Swapping side chains on a minibinder for ribosome-recycling factor

The target is bacterial ribosome-recycling factor.

Target sequence: MHPELTGFYETAEMHMADAVEFLHKEFSGIRAGKANPALLDTLKVDYYGTMSPINQVANVSAPEPRMLVVQPWDKGMVPAIEKAIRSSALGLNPNNDGNIIRIPLPILSEERRQELVKIARDLAEQARVSIRNSRRDAKDHVKNTVKEQSLPEDSRFEAEDDIQKLTDQFIEKVDSMLKDKESEILSI

Starting binder sequence: SLSLMTIYNIVLPLLYKLYKILKAGGKKALIEAAKELIEEAKKINPEIAEVLEEILEKVKSNPNFDASDMRQFIYNIQRRFDRRYEAMKAQ

All structures and effects on binding here are computed, so they are plausible estimates rather than measurements.

What happens when the starting binder takes Y8→L and Y16→W, both in its first helix?

Result: A predicted loss, so the starting design remains the running best. Binder Y8 lies against target G7, F8 and T11 and hydrogen-bonds to target H141, while binder Y16 rests on target M14. Leucine cannot make that hydrogen bond and tryptophan needs more room, but the new design has no reliable placement that could show which matters.

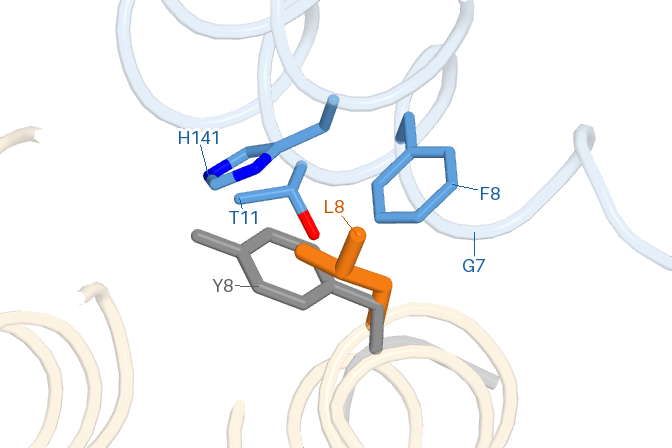
Y8→L overlaid on the earlier pose near target G7, F8, T11 and H141, with the old side chain gray, the new one orange and target residues blue. Throughout, dashed lines are the polar contacts of just the one model drawn; the description keeps to bonds found in a majority of the models.

How about P13→R in the first helix, with R71→N in the fourth?

Result: A large predicted gain, and both swaps enter the running best. Binder P13 only grazes target E10, whereas the longer arginine hydrogen-bonds to target T6 and lies against G7. Binder N71 keeps the contact with target D18 and adds a hydrogen bond to H15. The whole binder also shifts: its L4 leaves the target, its M5 trades target E4 for E148, and its T6 bonds to target E4 and Q149. Either swap could be driving this.

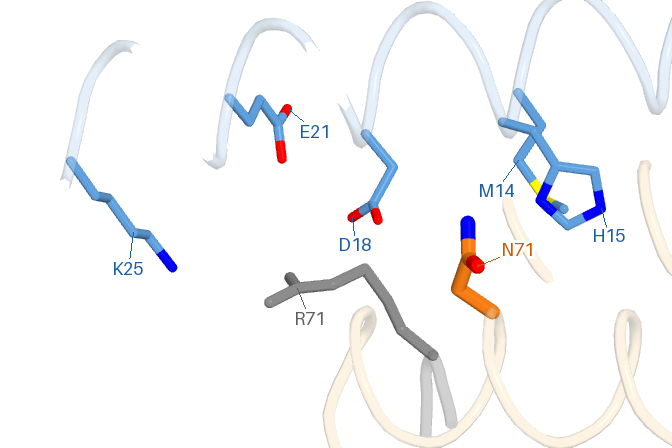
R71→N beside target M14, H15, D18, E21 and K25.

What do M5→E and N71→Y do?

Result: They are expected to hurt badly, and both are dropped. Binder M5 sits among target F8, T145 and E148, where glutamate would put a negative charge beside an aromatic ring and another acid. Tyrosine replaces the small amide that bonds to target H15. Both are plausible costs, though the new contacts are too uncertain to read.

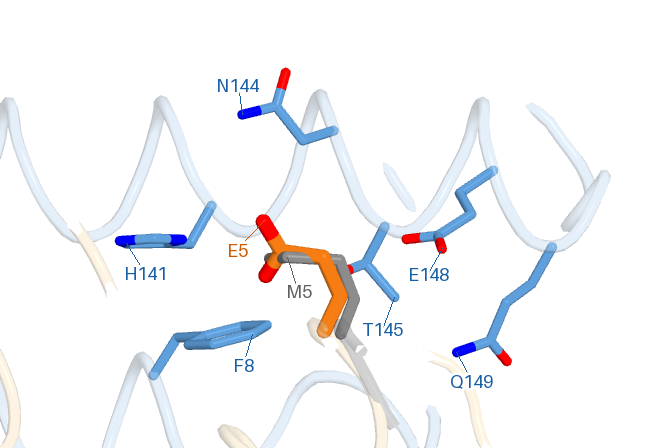
M5→E among target F8, H141, N144, T145, E148 and Q149.

What if two binder tyrosines change, through Y16→M and, in the fourth helix, Y85→S?

Result: The pair is predicted to destabilize the complex and is not kept. Binder M16 still reaches target M14, and touches T11 in place of E10. Binder Y85 leans on target N144 and hydrogen-bonds to it, while the short serine finds no lasting partner. That lost reach may contribute, as may the lost bond from binder T6 to target E4.

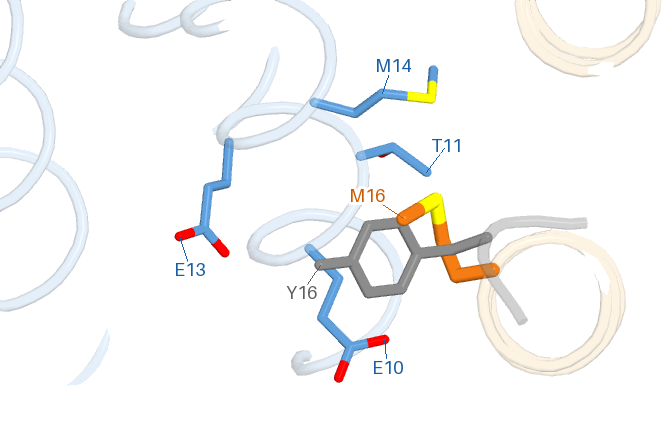
Y16→M near target E10, T11, E13 and M14.

How does the fourth helix respond to R79→G and Y85→R?

Result: A large predicted loss, leaving the running best as it is. Glycine removes the salt bridge from binder R79 to target D137, and it generally makes helices less stable. Binder R85 only brushes target H141, N144 and E148, without the tyrosine's hydrogen bond.

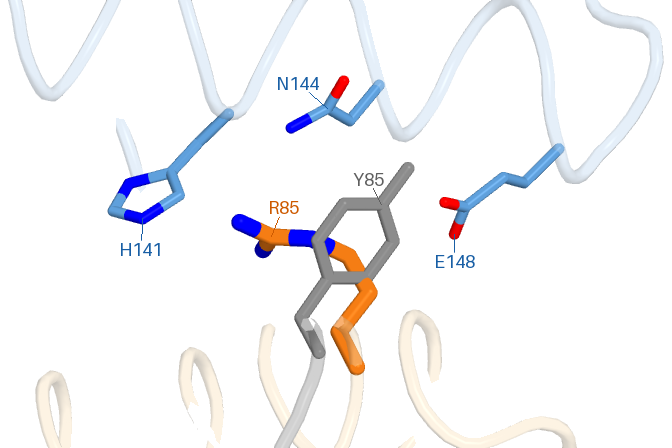
Y85→R near target H141, N144 and E148.

And M5→L together with R79→Y?

Result: This design is expected to hurt binding greatly and is set aside. Binder L5 still meets target T145 and E148, but touches N144 instead of F8, perhaps because branched leucine lacks methionine's flexible reach. Binder Y79 gives up the salt bridge to target D137 and makes no stable contact in return.

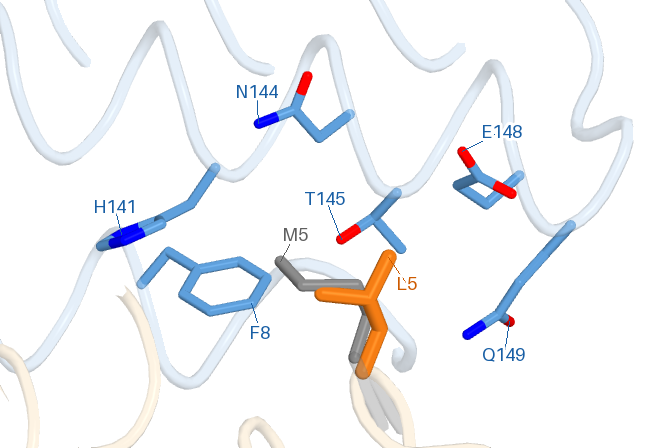
M5→L among target F8, H141, N144, T145, E148 and Q149.

What comes of L4→R in the first helix and Q78→H in the fourth?

Result: The swaps are predicted to destabilize the complex severely, and neither stays. Binder L4 has no regular target partner in the running best, while binder Q78 hydrogen-bonds to target H15. A rigid histidine ring may not reproduce glutamine's geometry, but without a trustworthy pose the added arginine cannot be cleared either.

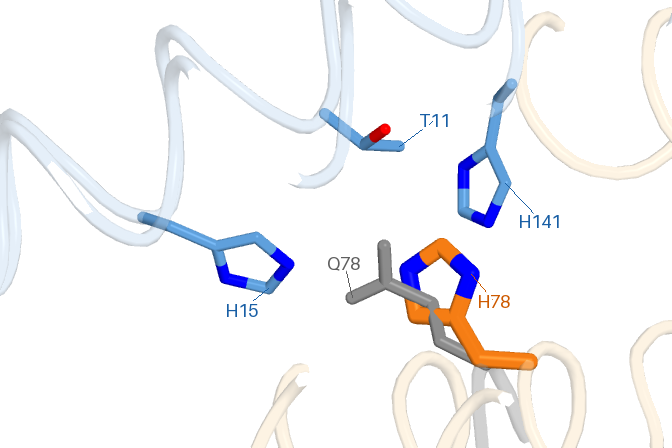
Q78→H near target T11, H15 and H141.

What about Y75→R and K89→L, both in the fourth helix?

Result: A predicted gain, and this design becomes the running best. Binder Y75 simply rests against target H15, whereas arginine, flexible and rich in hydrogen-bond donors, also bonds to it. Binder position 89 stays clear of the target before and after. The new bond is a possible explanation, though the swaps are not separated. The gain comes even as binder R79 loses its salt bridge to target D137, so that bridge seems dispensable.

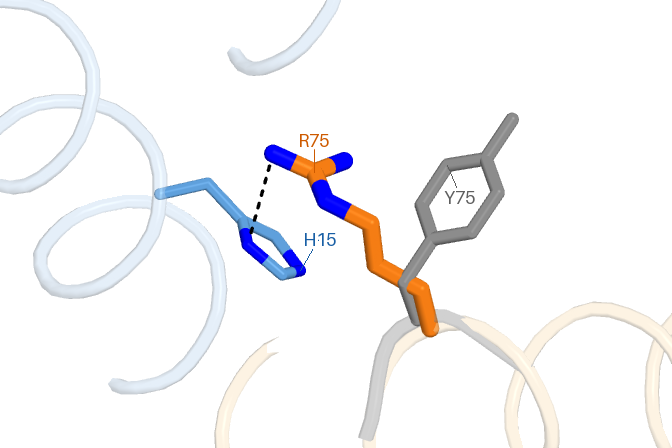
Y75→R beside target H15.

What is the effect of K43→G in the second helix and S61→A in the third?

Result: Essentially no predicted change, and the running best stands. Neither binder position engages the target, with the old side chains or the new, which fits the neutral outcome.

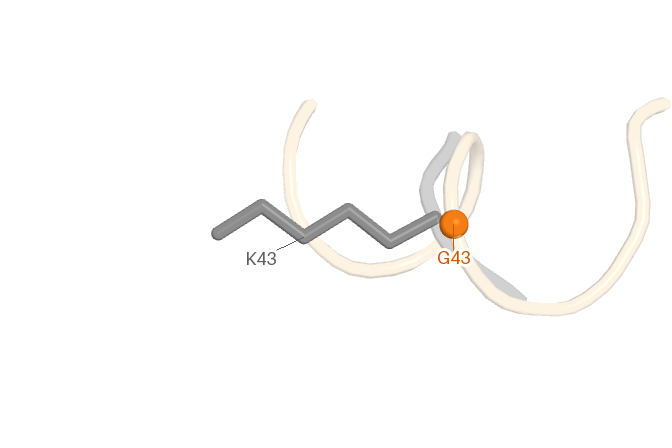
K43→G, with no target residue close enough to draw.

How does the binder fare with L12→A in the first helix, plus Q78→M?

Result: The predicted loss is large, and the design is discarded. Binder L12 covers target G7, F8 and T11, while little alanine reaches only G7. Binder M78 touches target T11 but cannot replace glutamine's hydrogen bond to H15, and binder R75 loses its bond to that histidine too. Thinner nonpolar packing and lost polar contacts may both count.

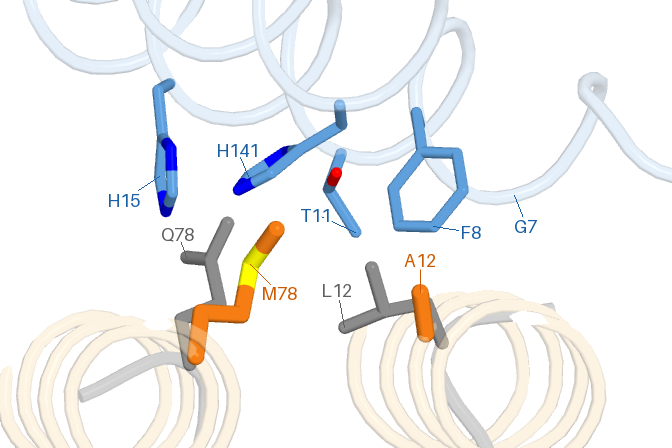
L12→A and Q78→M with target G7, F8, T11, H15 and H141.

What follows from Y19→A in the first helix, paired with R75→H?

Result: These swaps are expected to hurt a great deal and are left behind. Binder Y19 lies against target M14, and binder R75 bonds to target H15. Both replacements are shorter and may fall short of those partners, although no dependable arrangement of the complex emerges to confirm it.

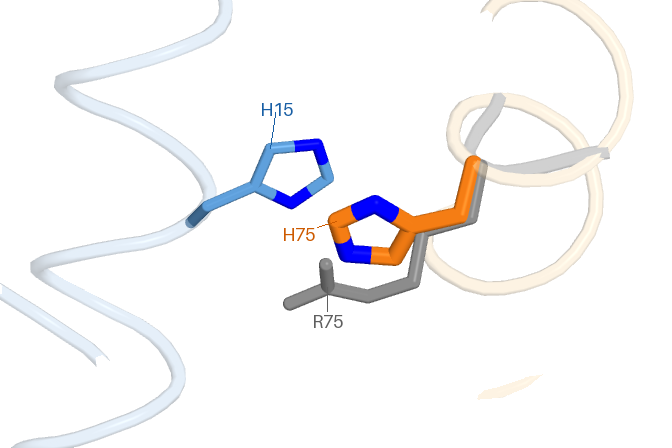
R75→H overlaid on the earlier pose, beside target H15.

What if the fourth helix takes R75→T and D82→H?

Result: A steep predicted loss, so the running best holds. The swaps remove the side chains that hydrogen-bond to target histidines, binder R75 to H15 and binder D82 to H141. Threonine is short and a poorer helix former, and histidine lacks aspartate's negative charge. Where the new side chains would sit is unresolved.

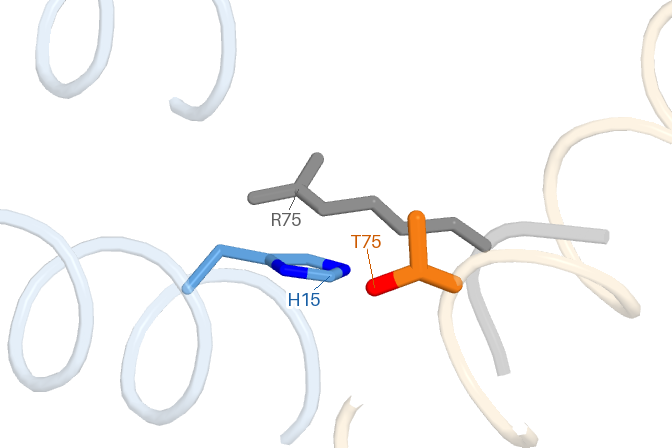
R75→T beside target H15.

How do R13→K and N71→R compare with the running best?

Result: Predicted binding is about level, and the swaps are not adopted. Binder K13 keeps arginine's contacts with target T6 and G7. Binder R71 gives up the hydrogen bond to target H15, but touches M14 and forms salt bridges with D18 and E21, while binder R75 also pairs with target D18. Extra salt bridges need not improve a design, perhaps because exposed charges are already well served by water.

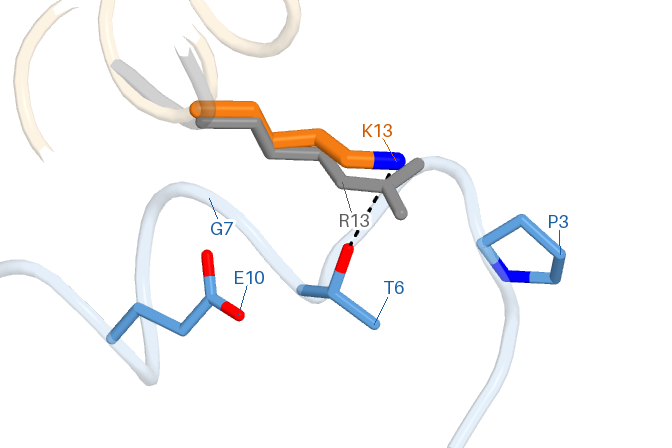
R13→K near target P3, T6, G7 and E10.

What about N71→T with Y85→Q?

Result: The pair is expected to make little difference, and the running best is unchanged. Binder T71 exchanges the bond to target H15 for contact with M14. Binder Q85 stays against target N144, as the tyrosine does, and hydrogen-bonds to it. Both positions appear to accept alternatives, unless opposing effects cancel.

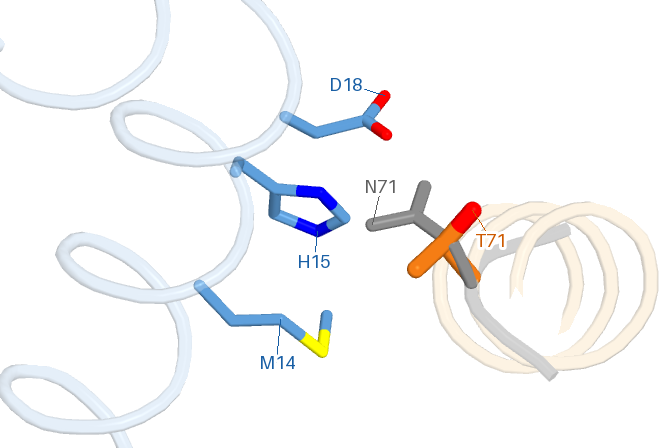
N71→T near target M14, H15 and D18.

What happens with N9→E in the first helix, alongside R75→H?

Result: The combination is predicted to destabilize the complex sharply and is dropped. Binder N9 hydrogen-bonds to the backbone of target P3 and G7 and nestles against E4 and F8. Glutamate lacks the amide's donor group and would bring a like charge near target E4. The design cannot be placed with confidence, and histidine at binder position 75 also features in an earlier large loss, so either swap could be responsible.

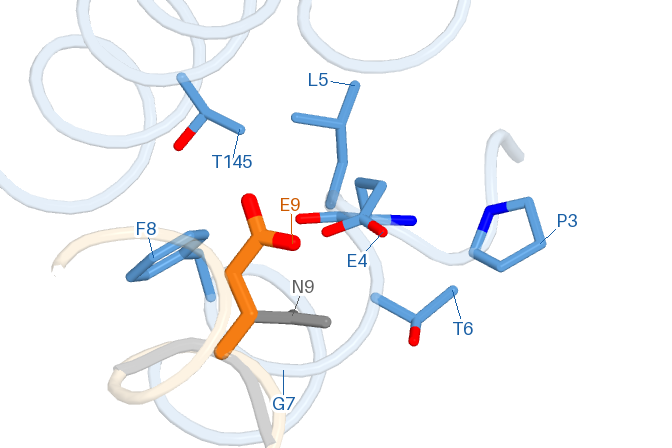
N9→E overlaid on the earlier pose, near target P3 through F8 and T145.

What do I10→M in the first helix and I74→V in the fourth bring?

Result: They are expected to help, and both join the running best. Binder position 10 has no persistent target contact either way. Binder I74 touches target M14, while the smaller valine touches both M14 and H15, possibly letting the helix settle closer. Binder N71 also gains target M14, but binder Y16 loses it, and binder S3 and M5 lose contacts with target E148 and H141 respectively. The contacts explain this gain only in part.

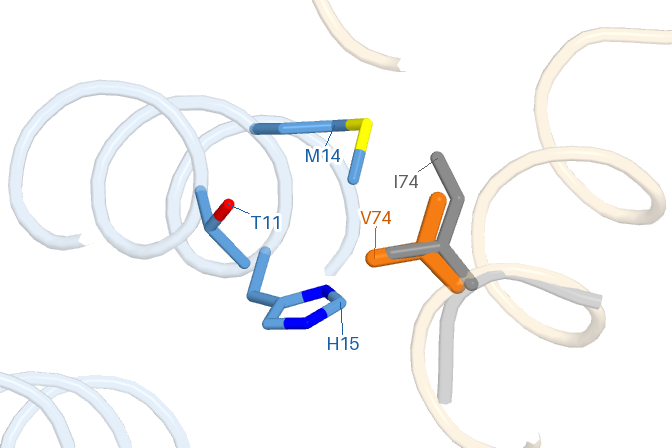
I74→V near target T11, M14 and H15.

How does R13→K behave when paired with M70→L in the fourth helix?

Result: Neither a gain nor a loss is predicted, and the running best stays. Binder K13 remains against target G7 but loses the hydrogen bond to T6, while binder S3 regains a bond to target E148, which may compensate. Neither residue at binder position 70 holds on to the target.

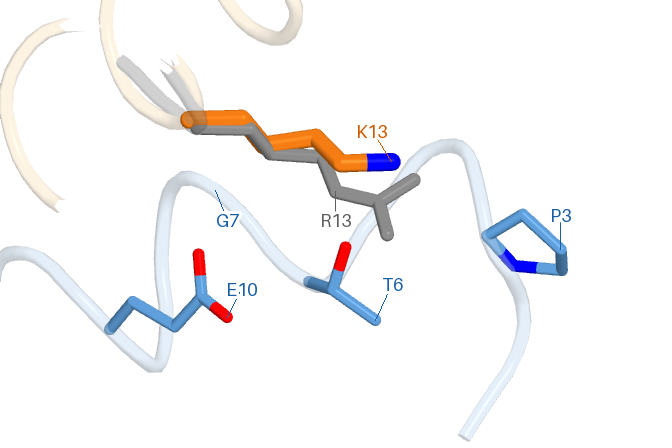
R13→K beside target P3, T6, G7 and E10.

And what of Y19→R, with S68→E in the fourth helix?

Result: A predicted loss, so neither swap is kept. Binder R19 still touches target M14, though an aromatic ring may suit that nonpolar side chain better. Binder S68 skims target D18, whereas glutamate, with the same charge as D18, makes no lasting contact. Binder N71 also leaves target M14 and H15 to bond with D18. Other contacts return, so the cause is not clear-cut.

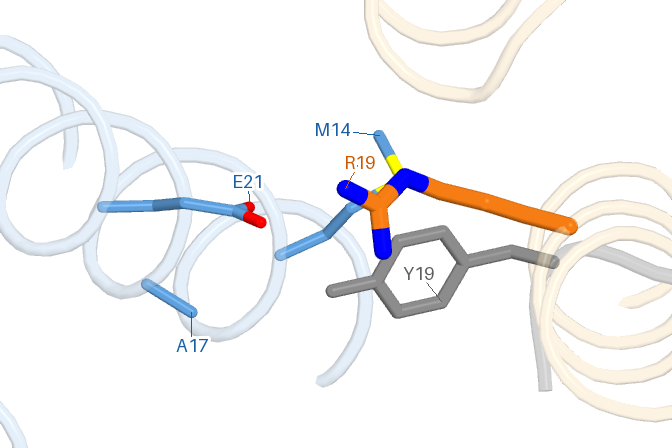
Y19→R near target M14, A17 and E21.

The best design overall carries I10→M, P13→R, R71→N, I74→V, Y75→R and K89→L. It shows a large predicted gain over the start, with a confidently modelled interface.

Final binder sequence: SLSLMTIYNMVLRLLYKLYKILKAGGKKALIEAAKELIEEAKKINPEIAEVLEEILEKVKSNPNFDASDMNQFVRNIQRRFDRRYEAMLAQ

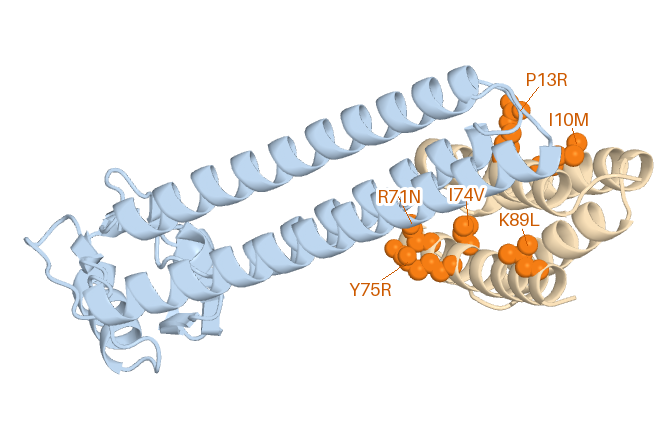
The whole final complex, with the target pale blue, the binder pale orange and side chains that differ from the start as orange spheres.

The predictions favor a binder that meets this target with its first and fourth helices, though every swap comes paired, so preferences at single positions are inferences. On the first helix, they favor substantial nonpolar and aromatic side chains: flexible M5 against target F8, T145 and E148, Y8 against target F8 and H141, L12 over target G7, F8 and T11, Y16 by target E10 and E13, and Y19 on target M14. Hydrogen-bonding groups surround these, with binder T6 reaching target E4 and Q149, binder N9 holding the target backbone, and arginine or lysine at binder position 13 beside target T6 and G7.

On the fourth helix, the predictions favor partners for the target's histidines. Binder N71 and Q78 offer amides to target H15, with compact V74 and long R75 alongside, and binder D82 bonds to target H141. Binder position 71 also tolerates arginine or threonine, and position 85 takes tyrosine or glutamine against target N144.

The predictions disfavor designs that put acids at binder positions 5 or 9, replace the tyrosines of the first helix, cut positions 12, 75 or 85 down to small side chains, or give up Q78 or D82. Close packing and well-placed hydrogen bonds appear to matter more to this target than additional salt bridges.